Tuning a minibinder against a PadR transcription regulator

The target is a bacterial PadR N-terminal domain-containing transcription regulator, or a domain of one: MMNAIDDVLEDAMNIQYKKGVLELCVLALLHQRDRYGYEVSELLSKTIELADGTVYPILRKLKTDGLVTTYLCEESGGPPRKYYSLTDLGRKTYAEDRADYLNFAKNIESILEETSK

The starting design is a 76-residue minibinder: MEGVTEEEYELMELSYYQALDIFAEYSSEKEIKRALRAYHRRVMKRNGLSREELEEILKKARVLYNAPKELLEIPN

Structure prediction before any mutation:
């Protein structure tokens, strides 16, 4: 009973602190080029352990916030794919969020280095 | 597309490509079925879906992707 409750709380906390970083990573991948949802998931999974389908709520939020648009593509007898594309607002948000994150990470690394002495 | 919600489409896409990955990773029918069962169980739990609801999504995915039944079904 207590172990199951602790597991649920830990899962929720892991999801929460990763959300902001994952959103930035998704923006970064779309900054390179338009991508379909599973492609984004696969690329992130090379670096970050993700639960199945974690990327789709992020993509929906980005669309609702006006940071991405979507279009459907059925190329050359292949499967249909929904591509995500950064809007102008999405590009501006990415540039700002990337700068903010890198500055924050630098400050955090400084604290961690000082306290490990 | 027609009569499919955005969330349903996302689950169809995820199911199709995840199944392709599972079939590519394992060679034995037993291992493939085990991986598919585990995957479908997680999807149902995360999305609050009954077995019947997931089976309907997989049926739609089979049509959308022109996929064989064994690629997109919940194995017994």
């Amino acid at each position: 009973m207590m172990n199951a409750i602790d597991d649920v709380l830990e899962d929720a906390m892991n999801i929460q602190y990763k959300k902001g970083v994952l959103e930035l990573c998704v923006l970064a991948l779309l900054h390179q080029r338009d991508r379909y949802g599973y492609e984004v998931s696969e690329l992130l999974s090379k670096t970050i352990e993700l639960a199945d389908g974690t990327v789709y709520p992020i993509l929906r939020k980005l669309k609702t916030d006006g940071l991405v648009t979507t279009y459907l593509c059925e190329e050359s007898g292949g499967p249909p794919r929904k591509y995500y594309s950064l809007t102008d607002l999405g590009r501006k948000t990415y540039a700002e969020d990337r700068a903010d994150y890198l500055n924050f990470a630098k400050n955090i690394e400084s604290i961690l280095e000082e306290t490990s002495k | 597309m027609e009569g499919v919600t955005e969330e349903e489409y996302e689950l169809m896409e995820l199911s199709y490509y995840q199944a392709l990955d599972i079939f590519a990773e394992y060679s034995s029918e037993k291992e493939i079925k085990r991986a598919l069962r585990a995957y479908h169980r997680r999807v149902m739990k995360r999305n609050g879906l009954s077995r019947e609801e997931l089976e309907e999504i997989l049926k739609k995915a089979r049509v959308l992707y022109n996929a064989p039944k064994e690629l997109l079904e919940i194995p017994n």

The site combines a tyrosine-rich patch (target Y36, Y38 and Y56), a basic edge (target R60, K63 and K82), and two loops, one carrying the acidic D52 and the other P79 and P80. Binder helix 1 runs along the basic edge and the tyrosines, helix 2 faces target D52, and helix 3 meets the prolines.

All structures and binding outcomes here are predicted, not measured. Each candidate is made from, and compared with, the parent sequence, meaning the best design so far. Edits always refer to binder positions.

1. L14V shortens a helix 1 leucine that rests against target Y38, D52 and Y56. The variant's predicted binding falls short of the parent sequence's, so the leucine stays. No reliable bound arrangement emerges. Valine is also hydrophobic, but it probably reaches less far into this patch, and its branching near the backbone suits a helix less well.

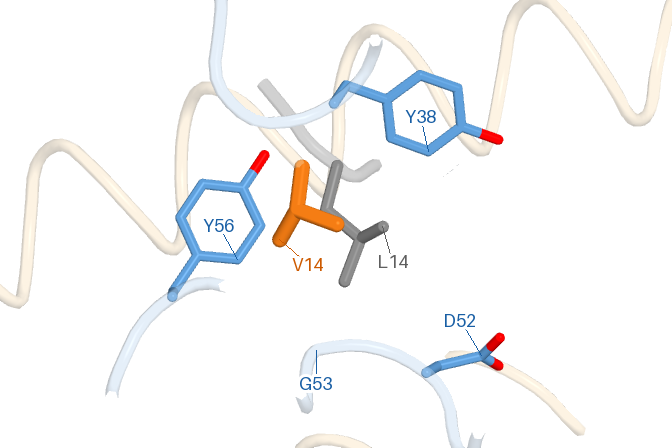
L14V beside target Y38, D52, G53 and Y56, with the old side chain gray, the new one orange and target residues blue. Here and below, any dashes link polar atoms that lie close in one sampled model; the text follows the consensus of the predictions, so the two can differ.

2. E10S removes a helix 1 glutamate that touches target Y56 and forms a salt bridge with target R60, while L14R replaces the leucine beside target Y38, D52 and Y56. Bearing both edits, the binder is expected to bind far less strongly, and neither is kept. Its placement is uncertain. Losing a charge pair and crowding arginine between aromatic rings could each be costly.

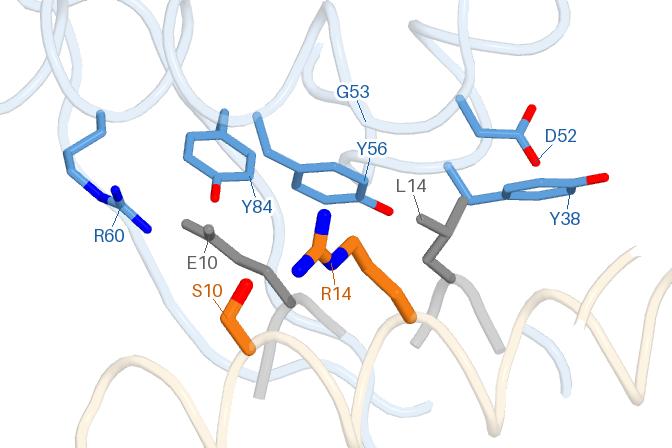
L14R and E10S near target Y38, D52, Y56 and R60.

3. Y9I replaces a helix 1 tyrosine that lies against target K82 and hydrogen-bonds to the backbone of target P80. The predicted outcome is a large loss of affinity, so the tyrosine remains. The candidate has no dependable pose. Isoleucine cannot make that hydrogen bond, and it may be a poor substitute for a flat ring lying along the lysine.

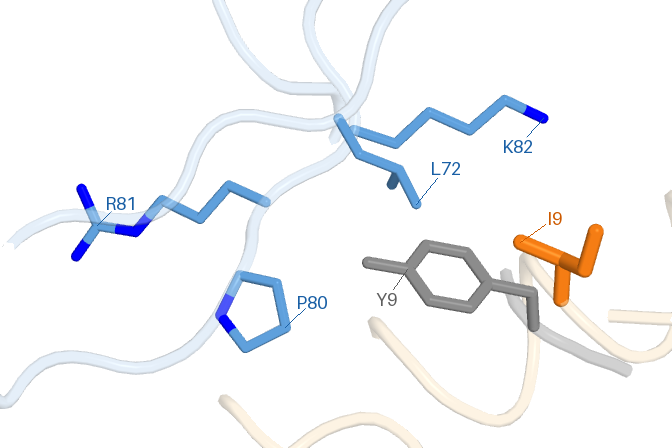
Y9I near target L72, P80, R81 and K82.

4. E13R reverses the charge of a helix 1 glutamate that nestles against target Y38 and Y56, hydrogen-bonding to the former's backbone and to the latter. R42L removes a helix 2 salt bridge to target D52. When both are applied, binding should weaken greatly, and they are dropped. The complex cannot be modelled with confidence. Arginine is a poor stand-in for a hydrogen-bond acceptor, though the lost bridge may matter too.

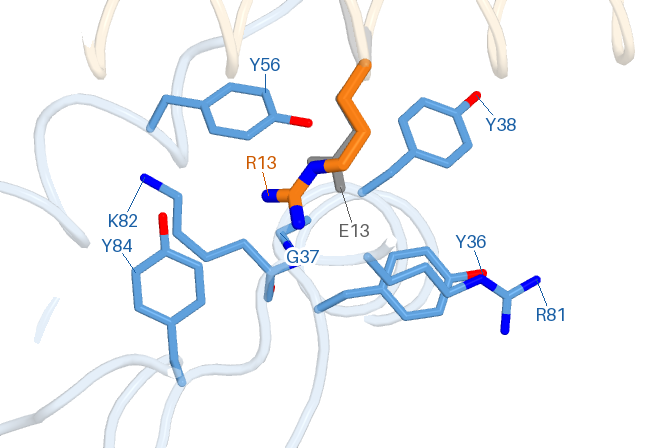
E13R, laid onto the parent sequence's pose, near target G37, Y38 and Y56.

5. Q18K changes a helix 1 glutamine that only grazes target Y38 and D52, and Y39F removes the hydroxyl from a helix 2 ring resting on target D52. Following these edits, the complex is predicted to be far more stable, and this candidate becomes the parent sequence. Binder K18 forms a salt bridge with target D52, while binder F39 preserves the ring contact. An added positive charge plausibly suits the acidic loop, but this comparison cannot divide the credit.

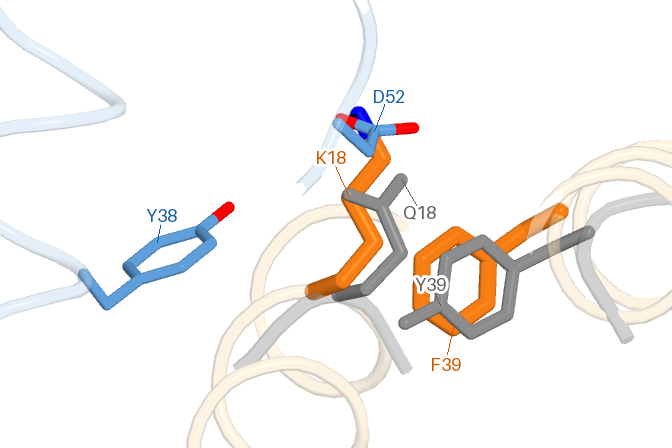
Q18K and Y39F beside target Y38 and D52.

6. E10I replaces the glutamate contacting target Y56 and R60, and Y65T shrinks a helix 3 tyrosine lying on target P79. Computed binding deteriorates sharply, so the parent sequence stands. Isoleucine still touches target Y56 and threonine target P79, but the salt bridge to target R60 disappears and the binder shifts. Binder E6 also loses target R60 and K63, and binder L14 loses target D52. The acid may help hold helix 1 in position, although either edit could cause the shift.

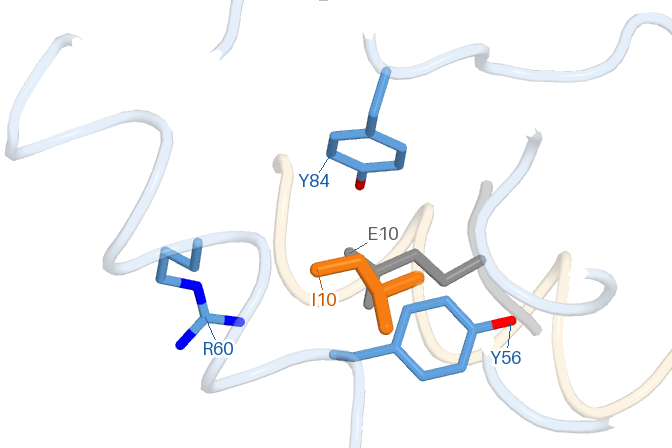
E10I near target Y56, R60 and Y84.

7. L64Y enlarges a helix 3 leucine that now only brushes target P80. This variant is predicted to outperform the parent sequence and takes its place. The tyrosine lies against target P79 and hydrogen-bonds to the backbone of target P80, although binder E7 loses its packing against target R60. Aromatic rings sit well on proline, which probably contributes to the gain.

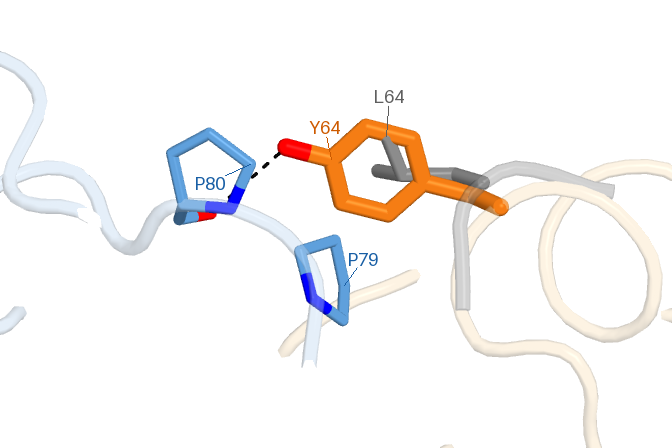
L64Y beside target P79 and P80.

8. Y9F removes the hydroxyl from a tyrosine that now both touches target K82 and hydrogen-bonds to its backbone. E10Y replaces the acid beside target Y56 and R60. With these edits, the binder is expected to bind much more weakly, and both are discarded. No convincing pose is found. Trading a salt bridge for a bulky neutral ring is a likely cause, though the edits are not separated here.

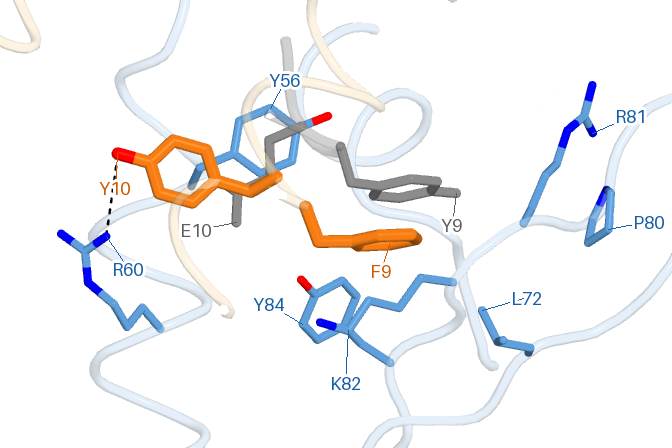
E10Y and Y9F near target Y56, R60, P80 and K82.

9. F39Y returns the hydroxyl to the helix 2 ring against target D52. The prediction is a loss of affinity, so phenylalanine stays. Tyrosine touches the same residue, and binder E7 regains its packing on target R60, so the contacts do not explain the loss. This single edit does show that phenylalanine is favored here in its own right.

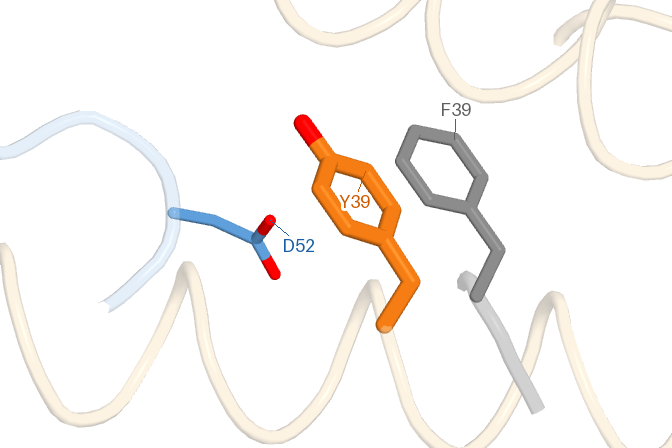
F39Y beside target D52.

10. L14D puts an acid in place of the leucine against target Y38, D52 and Y56, and Y65R replaces the ring on target P79. Once both are made, binding should weaken greatly, and the parent sequence is retained. The binder has no trustworthy placement. Aspartate may be repelled by target D52, and flexible arginine may cover the proline poorly.

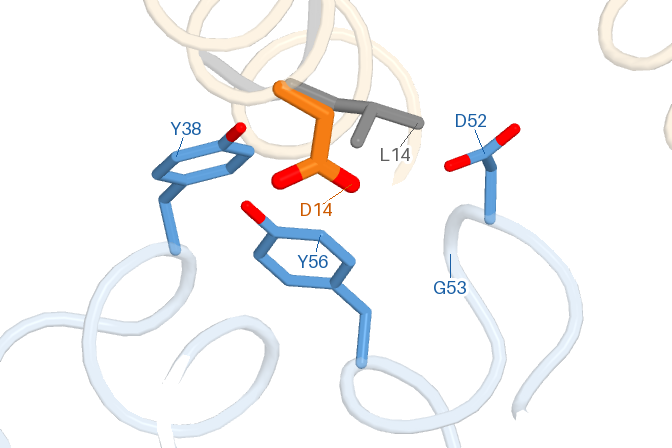
L14D, laid onto the parent sequence's pose, near target Y38, D52, G53 and Y56.

11. E10D shortens the acid contacting target Y56 and R60, while Y64W enlarges the ring that touches target P79 and bonds to the backbone of target P80. After these edits, the modelled complex is more stable, and both enter the parent sequence. Aspartate keeps target Y56 and bridges to both target R60 and K82, while tryptophan rests on target P80.

Elsewhere, binder E13 gains a backbone hydrogen bond to target G37, and binder L14 reaches target G53. Binder E7 trades its salt bridge with target R60 for packing, and binder Y9 loses its bond to the target K82 backbone. Helix 1 may be seated more snugly, but neither edit can be credited alone.

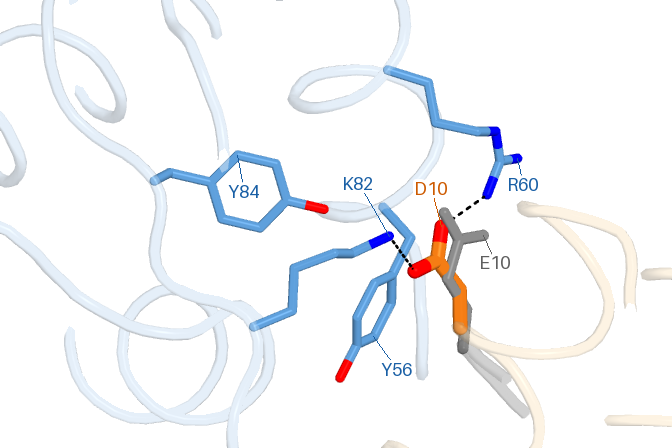
E10D among target Y56, R60, K82 and Y84.

12. E7D shortens a helix 1 glutamate lying against target R60. E13K replaces the glutamate that hydrogen-bonds to target Y56 and the backbone of target G37 and Y38. Predicted binding falls steeply, and neither edit is kept. The bound geometry is unresolved. The charge reversal is the likelier cause, since a lysine side chain cannot accept those hydrogen bonds.

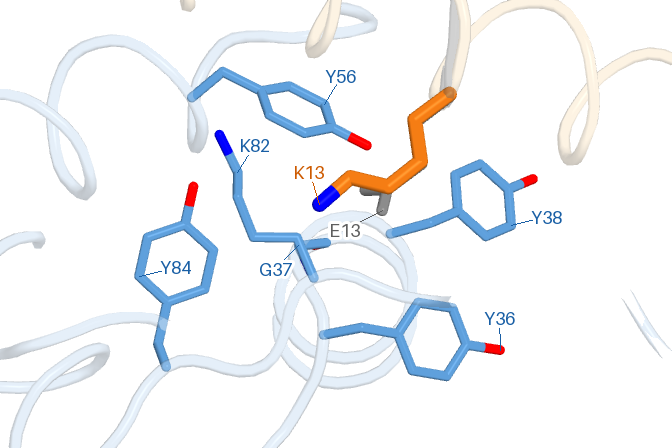
E13K, laid onto the parent sequence's pose, near target G37, Y38 and Y56.

13. Y9F alters the tyrosine against target K82, and S15L changes a helix 1 serine with no lasting target contact. The variant's predicted binding roughly matches that of the parent sequence, which stays in place. Phenylalanine keeps the lysine contact, leucine finds no steady partner, and binder K18 gains contact with target Y38. Set beside Y9I, this suggests that the ring at position 9 matters more than its hydroxyl.

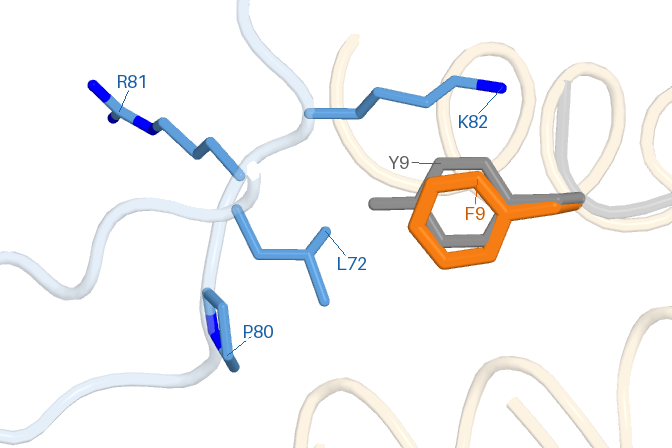
Y9F near target L72, P80, R81 and K82.

14. E7Y replaces the glutamate against target R60, and D10W replaces the aspartate that touches target Y56 and bridges to target R60 and K82. Carrying both rings, the binder is expected to bind far less strongly, so they are set aside. Tyrosine makes no stable contact, and tryptophan touches target Y56 and R60 without the bridges. Contacts with target K63, G37 and G53 also go. Bulk apparently cannot replace charge pairing along this edge.

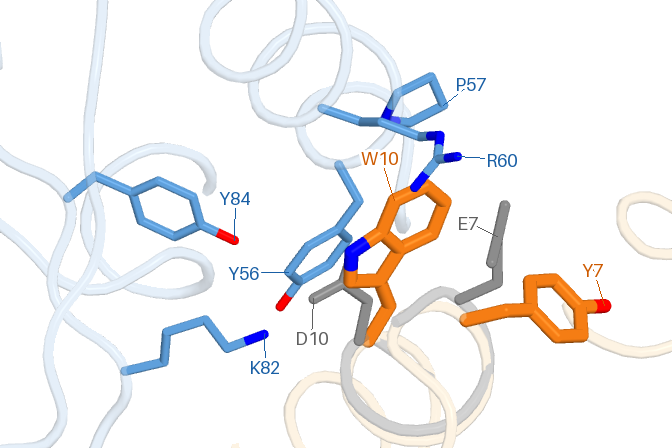
D10W and E7Y near target Y56, R60 and K82.

15. E13D removes one carbon from the acid that bonds to target G37, Y38 and Y56. The computed result is lower affinity, and glutamate is retained. Aspartate keeps its packing and hydrogen bond with target Y56 but loses the other two residues. Because the charge is unchanged, reach is probably what is missing.

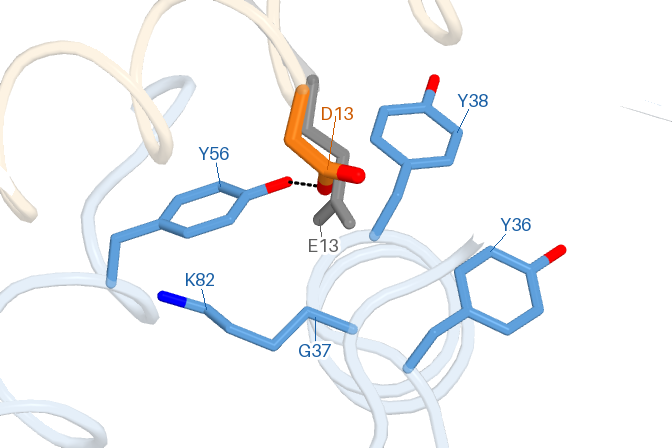
E13D near target G37, Y38 and Y56.

16. E13L makes the same hydrogen-bonding position nonpolar, and F39R replaces the ring against target D52. With both applied, the interaction should be far weaker, and the parent sequence is unchanged. No well-defined pose results. Arginine could in principle pair with target D52, but leucine cannot make any of the glutamate's hydrogen bonds, and losing the ring may add to the cost.

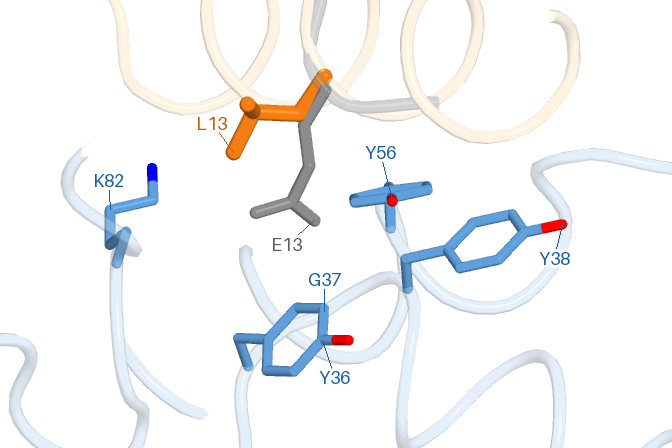
E13L, laid onto the parent sequence's pose, near target G37, Y38 and Y56.

17. Y16S cuts back a helix 1 tyrosine that leans on target P79. Following this edit, the complex is predicted to be less stable, so the tyrosine stays. Serine makes no persistent target contact. Binder W64 picks up contact with target P79, but this seemingly does not make up for the missing ring.

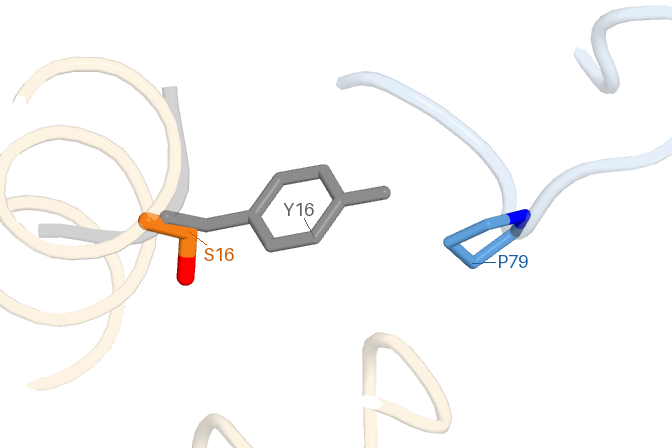
Y16S beside target P79.

18. E6D shortens a glutamate early in helix 1 that forms a salt bridge with target K63. Predicted binding holds about steady, and the edit is not adopted. Aspartate pairs with target K82 instead, and binder Y9 regains its hydrogen bond to that residue's backbone. With two lysines nearby, one bridge can probably substitute for another.

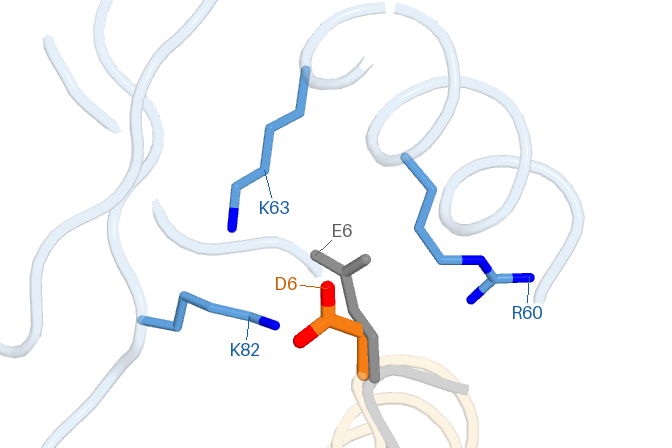
E6D near target R60, K63 and K82.

19. Y16T puts threonine in place of the helix 1 ring on target P79. This variant is predicted to underperform the parent sequence and is not kept. Like serine, threonine has no consistent contact with the target, which suggests that small polar side chains cannot span the gap to the proline.

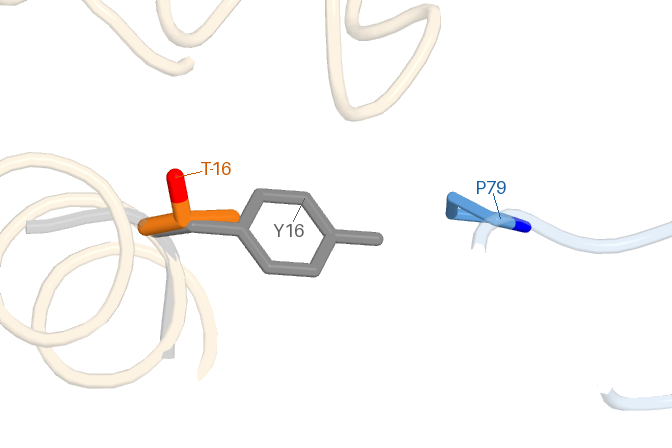
Y16T beside target P79.

The best design overall is candidate 11, which differs from the start by E10D, Q18K, Y39F and L64W. It is predicted to bind far better than the starting design, and its interface is modelled with confidence.

Its sequence is: MEGVTEEEYDLMELSYYKALDIFAEYSSEKEIKRALRAFHRRVMKRNGLSREELEEILKKARVWYNAPKELLEIPN

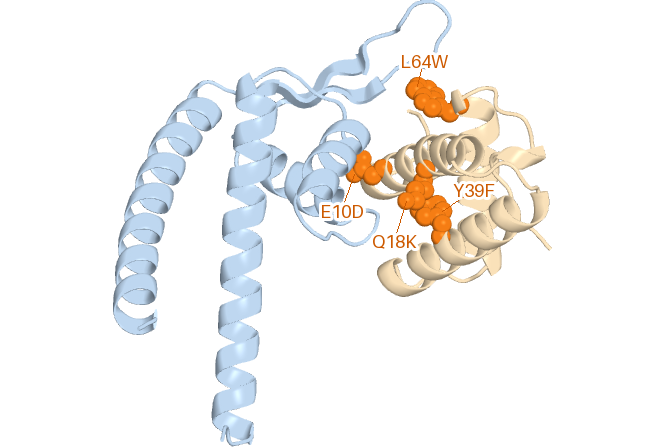
The whole final complex, with the target pale blue, the binder pale orange and side chains that differ from the start shown as orange spheres.

What does this target want from a binder? At the tyrosine patch, the predictions favor glutamate at binder position 13, long enough to reach the backbone of target G37 and Y38, with leucine beside it at 14. Along the basic edge they favor an acid at binder position 10 and an aromatic ring at 9, while position 6 accepts either acid. Binder Y17 and D21 also contact the patch, but their alternatives are untested.

Around target D52, the favored design places binder K18 and R42 as positive partners, though neither is tested alone, and phenylalanine does better than tyrosine at 39. Over target P79 and P80 it places aromatic rings at binder positions 16, 64 and 65, with single edits supporting a ring at the first two.

The predictions argue against shortening binder residues 13 or 14, and against giving up the rings at 9 or 16. On the less direct evidence of paired edits, they also argue against removing the acid at 10 or 13, putting a charge at 14, or losing the ring at 65.